# Reading an Acidic, Greasy Groove: A Minibinder on a Bacterial Protease

The target is a protease from a Chlorobiota bacterium, and the site poses a mixed chemical problem. Nonpolar side chains sit beside a cluster of acidic ones, with a few polar groups between them. A binder has to bury grease against the first kind, offer positive charge to the second, and avoid placing a bare negative charge or an unsatisfied polar group in the wrong spot.

Keep one thing in mind throughout: the structures and every effect on binding described here come from a prediction model, and none has been measured in a laboratory.

Target sequence: MIEYHSTVVVFVASGTEEMEAIIISDMLRRAGINVIIAGEYEIITASRGVKFLPDVTFEHILEDEEYLAMIFPGGSRASETFCNHPHIEKLLRTHIKRNAIVGAMCASPAIFVAYDLVPSTTAMTSHPDIQHIISKKYNYMDEKVVIDGNIITCQGAGTSFDFAFALIEILANSKIAATIAKDIQY

Starting binder, 67 residues: SNRMSLADKMVELKKAKTLEEKKAVVLLYMESNKDNPKAKERARKVIRDAFPGTETADALIQVVDDF

Co-folded model of the target and the binder:
């Protein structure tokens, strides 16, 4: 039986927080994890004007294909796009149903409210600006990174490295996370 | 998963330098997905998206069609 790379998808859209998207993608790749950056468009203008080229667009991520994790960086505009996108909704529902890892950063935890994806007892965090939306429905935790089973959330750009290390520990191991922390002078 | 994703194949197609290397990527995808009735249609779409309006796309689609 041929083993293929387990793939993490990082979703990006107009207005994506570029630190969150790039730090997560970079850090997971350092850990030896295959990362595909999937974009709303072939060229993305991030929240602070950085332009970059995703690997593929959203339409190339199919709901009947297995992915190791789906990661949604923040940025208010990008988070709104994720919350109003039928294809993203289908992907989230199918991957939650099979208990895949879903990570959401900053404003992007709003996807759990928008699509009613997880039980109300689920613990999560977000950027403080949307805490009021999250806490009405979920168990809000004021912590940099919150892990509840397959659901991982963080508060924003400043917690991107903390979020990445949490993912690396889960998807690889703590020894690899510690090696990368040393290599990047963290 | 034992099955190569469509997105993974699109990335590999873009990285491949020669037509023969690209053909090998298409063949690997088709073999990995041979029991999926949607595989040919998906492969054709990715090829057209990666190399729109090119002789490269035509050649790679022929590989899919001949599989």
């Amino acid at each position: 039986m041929i083993e293929y790379h387990s793939t993490v998808v990082v979703f990006v859209a107009s207005g994506t927080e570029e630190m969150e998207a790039i730090i997560i993608s970079d850090m997971l790749r350092r850990a030896g994890i295959n990362v595909i950056i999937a974009g709303e468009y072939e060229i993305i203008t991030a929240s602070r004007g950085v332009k970059f080229l995703p690997d593929v667009t959203f339409e190339h991520i199919l709901e009947d294909e297995e992915y190791l994790a789906m990661i949604f960086p923040g940025g208010s505009r990008a988070s709104e796009t994720f919350c109003n996108h039928p294809h993203i909704e289908k992907l989230l529902r199918t991957h939650i149903k099979r208990n895949a890892i879903v990570g959401a950063m900053c404003a992007s935890p709003a996807i759990f409210v928008a699509y009613d994806l997880v039980p109300s007892t689920t613990a999560m965090t977000s950027h403080p600006d949307i805490q009021h939306i999250i806490s009405k429905k979920y168990n809000y935790m004021d912590e940099k990174v919150v892990i509840d089973g397959n659901i991982i959330t963080c508060q924003g750009a400043g917690t991107s490295f903390d979020f990445a290390f949490a993912l690396i520990e889960i998807l690889a191991n703590s020894k690899i996370a510690a090696t990368i922390a040393k290599d990047i002078q963290y | 998963s034992n099955r190569m994703s469509l997105a993974d194949k699109m990335v590999e197609l873009k990285k491949a330098k020669t037509l023969e290397e690209k053909k090998a990527v298409v063949l690997l995808y088709m073999e990995s997905n041979k029991d999926n009735p949607k595989a040919k249609e998906r492969a054709r779409k990715v090829i057209r998206d990666a190399f729109p309006g090119t002789e490269t796309a035509d050649a790679l689609i022929q590989v899919v069609d001949d599989f």

On the target, Ile36, Val56, Leu62 and Tyr67 supply much of the nonpolar surface, while Asp55, Glu59, Asp64, Glu65 and Glu66 supply the acid. The binder meets them with its N-terminal loop, helix 1 and helix 3. In the starting design, Ala7 and Met10 cover nonpolar surface, Asp8 hydrogen-bonds to the target's Thr7 and Asn34, and Arg42 and Lys45 form salt bridges with Asp64 and Glu59. This design is our first parent. Whenever a mutant is predicted to improve on the parent, it takes over that role.

## 1. K45H

We begin on helix 3 of the binder. Lys45 forms a salt bridge with the target's Glu59, and the substitution puts a histidine there.

The entry for K45H lists its predicted effect on binding as unfavorable. The parent stays.

In the model, His45 only grazes Glu59, and the salt bridge is gone. The likely reason is charge: lysine is reliably positive, while histidine is mostly neutral near physiological pH.

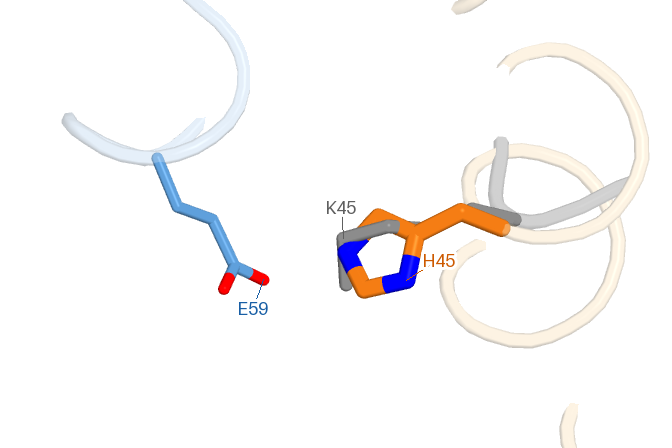
Close-up of K45H, with the old side chain in gray, the new one in orange and the target's Glu59 in blue. Only one of the repeated predictions is pictured each time, with dashes for its possible hydrogen bonds; the text goes by what most predictions agree on, which may be fewer bonds.

## 2. N2P + S5L + D8E

Now three substitutions near the binder's N-terminus. In the loop, Asn2 brushes the target's Ile2 and Tyr4, and Ser5 rests against Tyr67. At the start of helix 1, Asp8 hydrogen-bonds to Thr7 and Asn34 and also touches Ile36.

The N2P + S5L + D8E mutant is predicted to boost affinity for the target. It becomes the new parent, carrying Pro2, Leu5 and Glu8 forward.

Leu5 now reaches Thr7, Glu65 and Tyr67. Glu8 keeps both hydrogen bonds and its contact with Ile36. Pro2 has no steady partner, and Val11 gives up its contact with Ile36. A plausible contributor is the larger nonpolar surface that leucine offers Tyr67, but the three changes arrive together, so none can claim the credit.

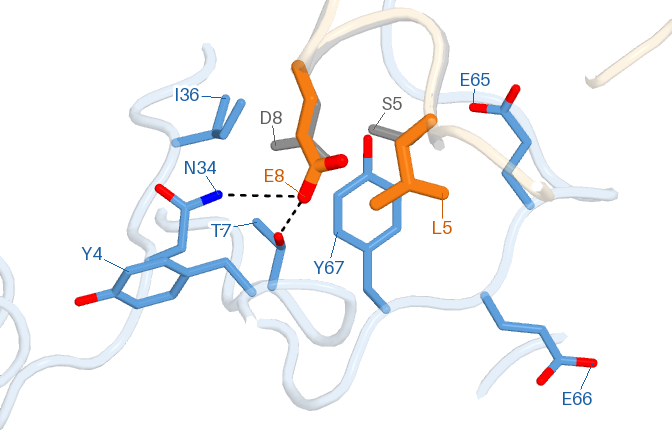
Close-up of S5L and D8E, with the target's Tyr4, Thr7, Asn34, Ile36, Glu65, Glu66 and Tyr67.

## 3. E8Y + M10A

Both substitutions fall on helix 1. Glu8 holds the hydrogen bonds to the target's Thr7 and Asn34, and Met10 covers Val56 and His60. Tyrosine replaces the first, alanine the second.

Relative to the parent, E8Y + M10A is predicted to weaken the association with the target, and by a large margin. The parent stays.

The model doesn't settle on a reliable placement for this mutant, so there are no new contacts to read. We can infer that tyrosine, lacking glutamate's negative charge, is a poor stand-in at position 8, and alanine offers less nonpolar surface than methionine. The pair leaves their shares unresolved.

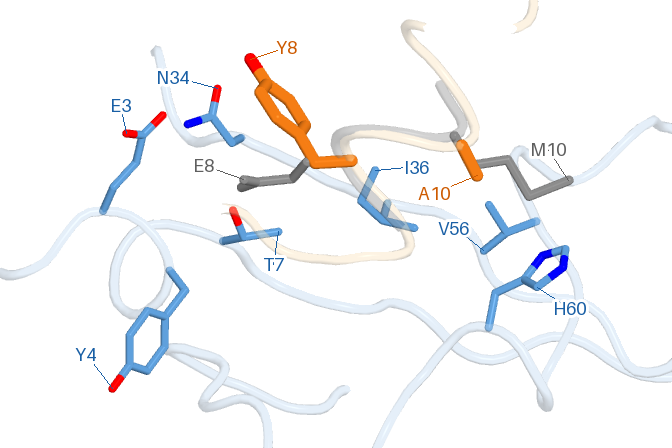
Close-up of E8Y and M10A, with the target's Glu3, Tyr4, Thr7, Asn34, Ile36, Val56 and His60.

## 4. E8K + V11L + D49L

Position 8 again, this time with lysine, so the charge flips. On the same helix, Val11, which touches the target's Asp55, becomes leucine. On helix 3, Asp49 becomes leucine; it hydrogen-bonds to His60 but also sits near Glu59, a like charge.

Tagged E8K + V11L + D49L; the binder is now predicted to bind the target far less readily. The parent stays.

Again the predicted placement is too uncertain to interpret contact by contact. Reversing the charge at position 8 is a reasonable suspect, since the parent's glutamate is well used there. Still, D49L removes a hydrogen-bonding group as well as an awkward charge, and this trial can't separate the effects.

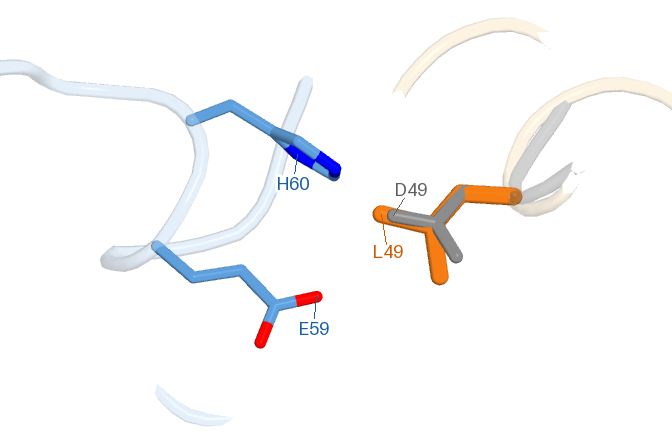
Close-up of D49L, with the mutant laid onto the parent's pose and the target's Glu59 and His60 drawn.

## 5. L5A + E8Q + V11R

Here Leu5, which contacts the target's Thr7, Glu65 and Tyr67, shrinks to alanine. Glu8 becomes its neutral relative, glutamine. Val11, next to Asp55, becomes arginine.

The entry for L5A + E8Q + V11R lists its predicted effect on binding as unfavorable. The parent stays.

Ala5 keeps only Tyr67. Gln8 keeps the hydrogen bond to Asn34 but loses the one to Thr7. Arg11 gains a salt bridge with Asp55, yet it also lies close to the target's Arg29, a like charge. Elsewhere, Ala7 loses Ile36. The smaller side chain at position 5 and the lost charge at position 8 may together outweigh the new salt bridge.

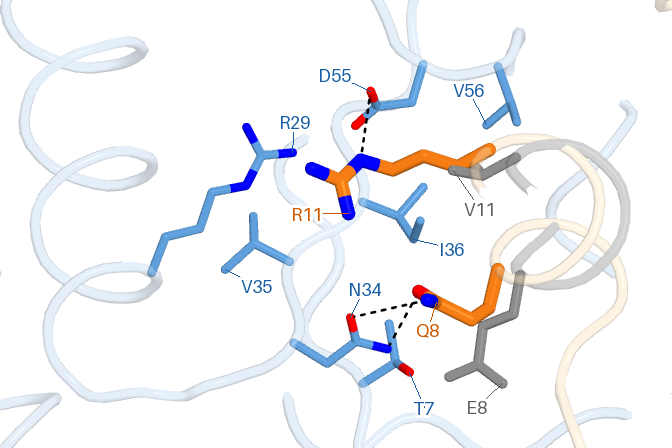
Close-up of E8Q and V11R, with the target's Thr7, Arg29, Asn34, Val35, Ile36, Asp55 and Val56.

## 6. N36L + R42K + K45L

We move to the far side of the interface. Asn36, in a loop, just grazes the target's Asp64. Arg42 touches Leu62 and forms a salt bridge with Asp64. Lys45 pairs with Glu59. They become leucine, lysine and leucine.

The N36L + R42K + K45L mutant is predicted to compromise affinity for the target. The parent stays.

Lys42 does well on paper: it keeps Leu62 and Asp64 and adds a salt bridge with Glu65. Leu36 finds no steady partner. Leu45 is left with a glancing contact to Glu59 and no salt bridge. The missing positive charge at position 45 is the likeliest cost, in line with K45H, though this trial doesn't isolate it.

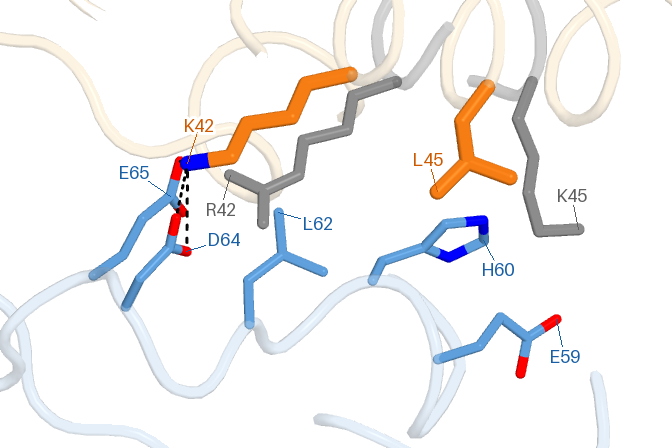
Close-up of R42K and K45L, with the target's Glu59, His60, Leu62, Asp64 and Glu65.

## 7. L5I + E8G + L28V

Leu5 is exchanged for its isomer isoleucine, Glu8 for glycine, which has no side chain beyond a hydrogen, and Leu28 for valine. Leu28 lies on helix 2 and has no steady contact with the target.

Relative to the parent, L5I + E8G + L28V is predicted to weaken the association with the target. The parent stays.

Ile5 still meets Thr7 and Tyr67, and picks up Tyr4 while giving up Glu65. Gly8 loses both hydrogen bonds and hardly reaches Ile36. Val28, like its predecessor, touches nothing on the target. The emptied position 8 is the most visible loss and so the likeliest reason.

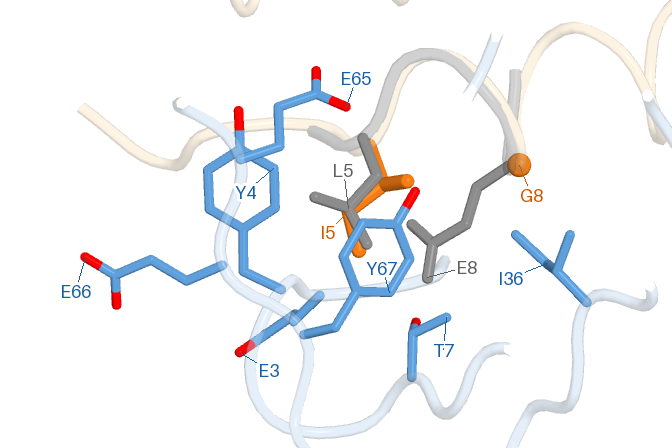
Close-up of L5I and E8G, with the target's Glu3, Tyr4, Thr7, Ile36, Glu65, Glu66 and Tyr67.

## 8. L6N + V11I + Y29R

Leu6, at the start of helix 1, lies against the target's Leu62, and its backbone hydrogen-bonds to Glu65. It becomes asparagine. Val11, beside Asp55, becomes isoleucine. Tyr29, on helix 2, lightly touches Glu65 and becomes arginine.

Tagged L6N + V11I + Y29R; the binder is now predicted to bind the target far less readily. The parent stays.

Yet much of the contact map looks healthy. Asn6 keeps Leu62 and the backbone bond, and adds a hydrogen bond to the backbone of His60. Ile11 gains Ile36 and Val56. On the debit side, Lys14 loses its hydrogen bond to the backbone of Asp55, and Arg29 finds no steady partner. A polar asparagine against Leu62 may be part of the cost, but the contacts don't fully account for so large a drop.

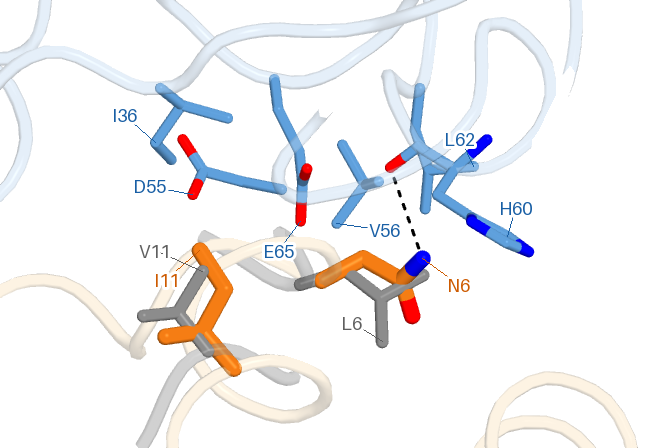
Close-up of L6N and V11I, with the target's Ile36, Asp55, Val56, His60, Leu62 and Glu65.

## 9. L5E + A7D + E8Q

Leu5 becomes glutamate, facing a stretch that includes the target's Glu65. Ala7, nestled against Ile36 and Val56, becomes aspartate. Glu8 becomes glutamine once more.

The entry for L5E + A7D + E8Q lists its predicted effect on binding as strongly unfavorable. The parent stays.

The model offers no trustworthy arrangement of the new side chains. Charge gives a sensible inference: one new acid sits near an acidic residue, and another faces nonpolar ones. How the damage divides among the three remains open.

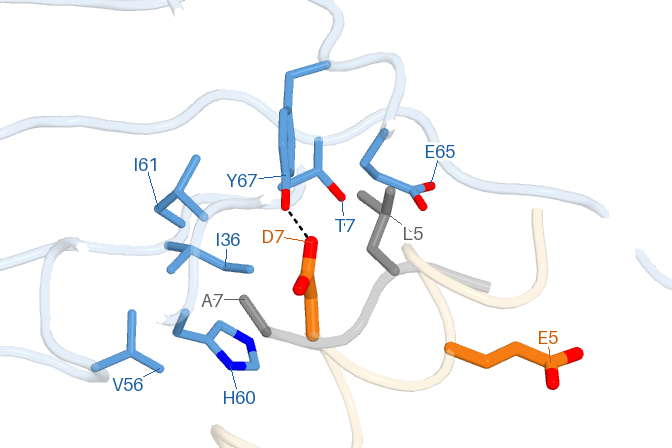
Close-up of L5E and A7D, with the target's Thr7, Ile36, Val56, His60, Ile61, Glu65 and Tyr67.

## 10. A7E + M10S

Two helix 1 positions that face nonpolar surface change together. Ala7, against the target's Ile36 and Val56, becomes glutamate. Met10, against Val56 and His60, becomes serine.

The A7E + M10S mutant is predicted to compromise affinity for the target severely. The parent stays.

Once more the binding pose is too unsure to give contacts. Both substitutions bring polarity to a nonpolar region, and glutamate is also much bulkier than alanine, so a poor fit is easy to imagine. Which one matters more, we can't say.

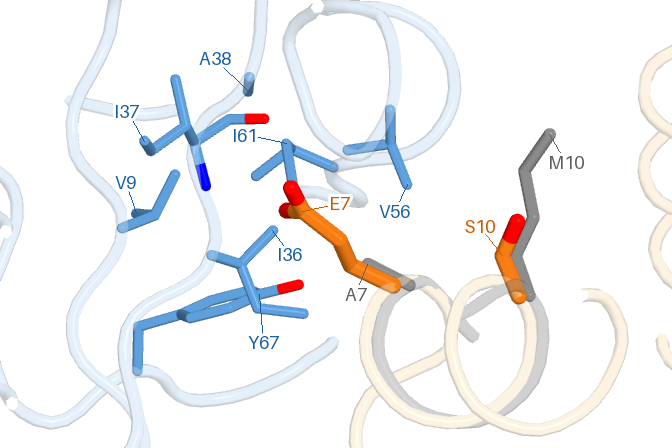
Close-up of A7E and M10S, with the mutant laid onto the parent's pose and the target's Val9, Ile36, Ile37, Ala38, Val56, Ile61 and Tyr67 drawn.

## 11. R3K + M10V

Met10 changes again, now to valine, while Arg3 in the loop becomes lysine. Arg3 has no steady contact with the target; Met10 covers Val56 and His60.

Relative to the parent, R3K + M10V is predicted to strengthen the association with the target. This mutant becomes the new parent, so Lys3 and Val10 are carried forward.

Val10 retains both of methionine's partners, and Lys3 lightly touches His5. However, Asp49 loses its contacts with His60, including the hydrogen bond. Valine plausibly works because it stays nonpolar against Val56, but the contact list doesn't explain why the mutant should surpass its parent.

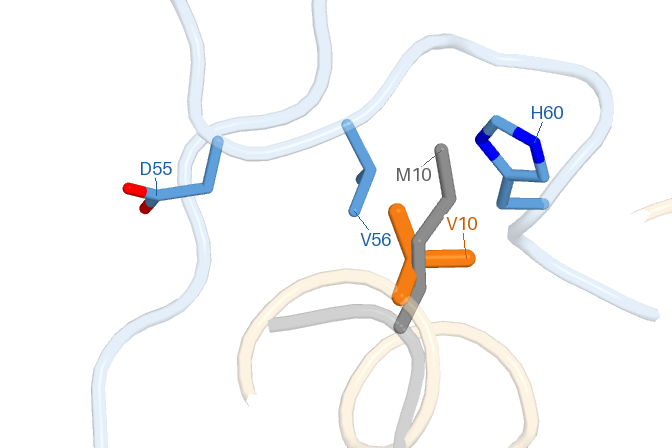
Close-up of M10V, with the target's Asp55, Val56 and His60.

## 12. L5E + R42K

Glutamate returns at position 5, where Leu5 contacts the target's Thr7, Glu65 and Tyr67. Alongside it, Arg42, which pairs with Asp64 and touches Leu62, becomes lysine.

Tagged L5E + R42K; the binder is now predicted to bind the target far less readily. The parent stays.

No dependable pose emerges. Lysine at position 42 kept its salt bridge when we met it earlier, so suspicion falls on Glu5, whose negative charge would sit near Glu65. That is an inference across trials, not an isolated test.

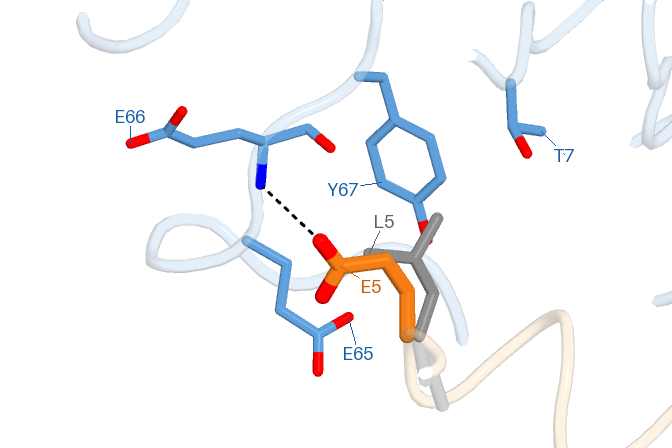
Close-up of L5E, with the target's Thr7, Glu65, Glu66 and Tyr67.

## 13. K9M

A single substitution this time. Lys9 is on helix 1 but has no steady contact with the target, and it becomes methionine.

The entry for K9M lists its predicted effect on binding as favorable. Met9 is carried forward in a new parent.

The new side chain doesn't touch the target either. Because the substitution stands alone, the predicted gain belongs to it, but the contacts at this position don't reveal the cause.

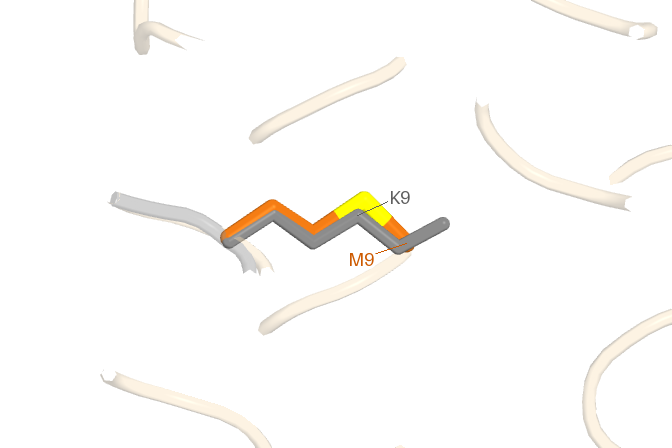
Close-up of K9M, where no target residue is close enough to be drawn.

## 14. L5M + L6M + R42M

Three methionines go in at once. In the current parent, Leu5 reaches the target's His5, Thr7, Glu65 and Tyr67; Leu6 covers His60 and Leu62; Arg42 pairs with Asp64 and touches Leu62.

The L5M + L6M + R42M mutant is predicted to compromise affinity for the target severely. The parent stays.

Met6 preserves its predecessor's contacts. Met5 loses His5 and Thr7 but gains Glu66. Met42 still touches Leu62, but its salt bridge has vanished. Losing a positive charge beside Asp64 is the clearest likely cost, though the trio can't be untangled.

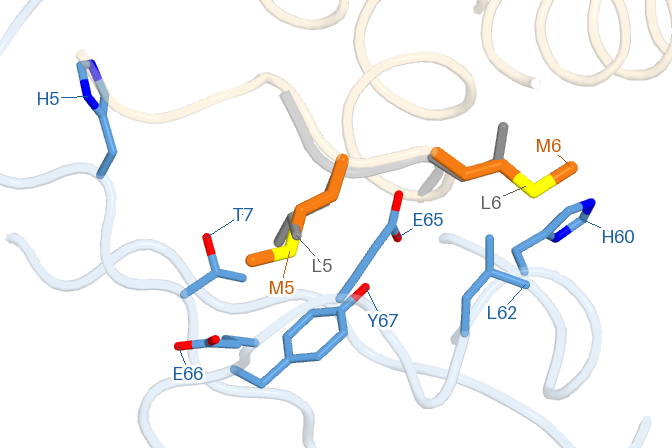
Close-up of L5M and L6M, with the target's His5, Thr7, His60, Leu62, Glu65, Glu66 and Tyr67.

## 15. L5N + K14I

Leu5 becomes asparagine. Farther along helix 1, Lys14, whose side chain hydrogen-bonds to the backbone of the target's Asp55, becomes isoleucine.

Relative to the parent, L5N + K14I is predicted to weaken the association with the target, again by a large margin. The parent stays.

Asn5 gains a hydrogen bond to Tyr67 but no longer touches His5 or Thr7. Ile14 has no steady partner. Nearby, Leu6 loses His60 and Glu8 loses its bond to Asn34, while Val11 gains Ile36. Isoleucine can't make lysine's side-chain hydrogen bond, which probably contributes.

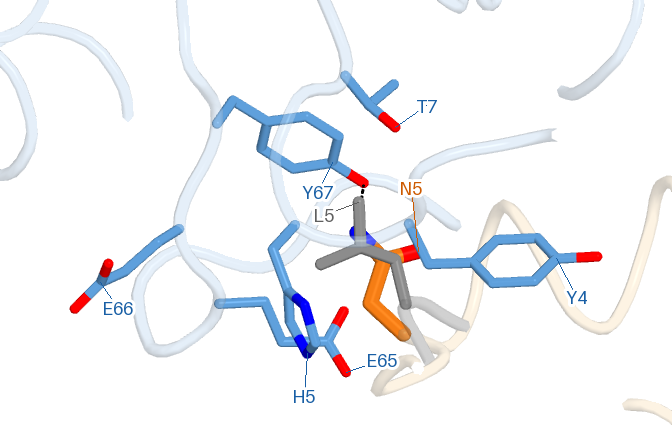
Close-up of L5N, with the target's Tyr4, His5, Thr7, Glu65, Glu66 and Tyr67.

## 16. L5Q

Position 5 now changes by itself. Leu5, with its contacts to the target's His5, Thr7, Glu65 and Tyr67, becomes glutamine.

Tagged L5Q; the binder is now predicted to bind the target less readily. The parent stays.

Gln5 forms hydrogen bonds to the backbone of Tyr4 and Glu66 and keeps Glu65 and Tyr67, but His5 and Thr7 drop away. Met4 and Glu8 each gain contact with Tyr4. The new hydrogen bonds apparently don't repay the exchange of a nonpolar side chain for a polar one.

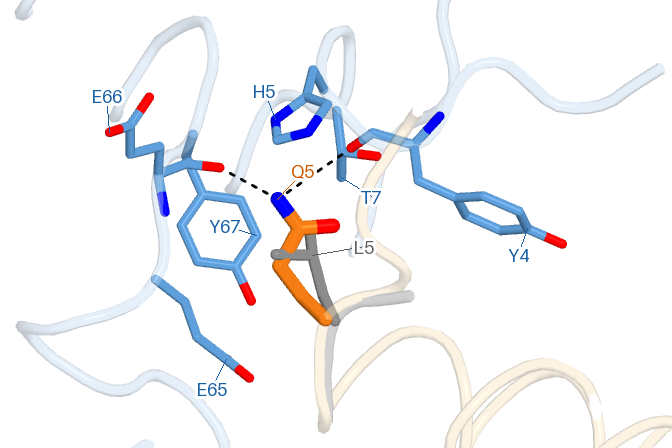
Close-up of L5Q, with the target's Tyr4, His5, Thr7, Glu65, Glu66 and Tyr67.

## The design we end with

The overall best is the K9M mutant, which combines N2P, R3K, S5L, D8E, K9M and M10V. It is predicted to bind far better than the starting design, with a confidently modelled interface.

Final binder sequence: SPKMLLAEMVVELKKAKTLEEKKAVVLLYMESNKDNPKAKERARKVIRDAFPGTETADALIQVVDDF

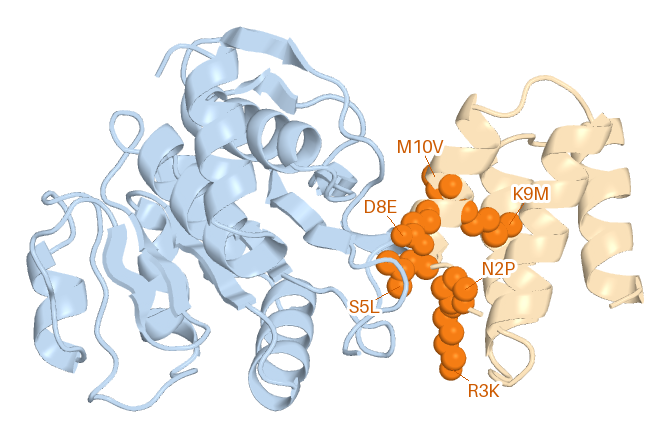
The whole final complex, with the target in pale blue, the binder in pale orange, and the side chains that differ from the start as orange spheres.

## What this target wants from a binder

The predictions favor a nonpolar side chain at binder position 5, with leucine the best seen, near the target's Thr7 and Tyr67. Only glutamine was tested there alone; the other replacements came with companions. At position 8 they favor an acid that hydrogen-bonds to Thr7 and Asn34. Tyrosine, lysine, glutamine and glycine all appear in weaker mutants, though never alone.

Along helix 1, the favored pattern is small and nonpolar at position 7, against Ile36 and Val56, and nonpolar at position 10, where valine serves well and alanine and serine appear only in losing combinations. Leucine at position 6 suits Leu62, and lysine at position 14 suits the backbone of Asp55; the evidence for both is tentative.

On helix 3, keep positive charge facing the acids: lysine at position 45 for Glu59, the better supported case, and arginine at position 42 for Asp64. Avoid placing new acids at positions 5 and 7, and don't assume that an added hydrogen bond or salt bridge will pay for lost nonpolar contact. Finally, K9M reminds us that a position away from the interface can still matter in the predictions, even when the contacts can't tell us why.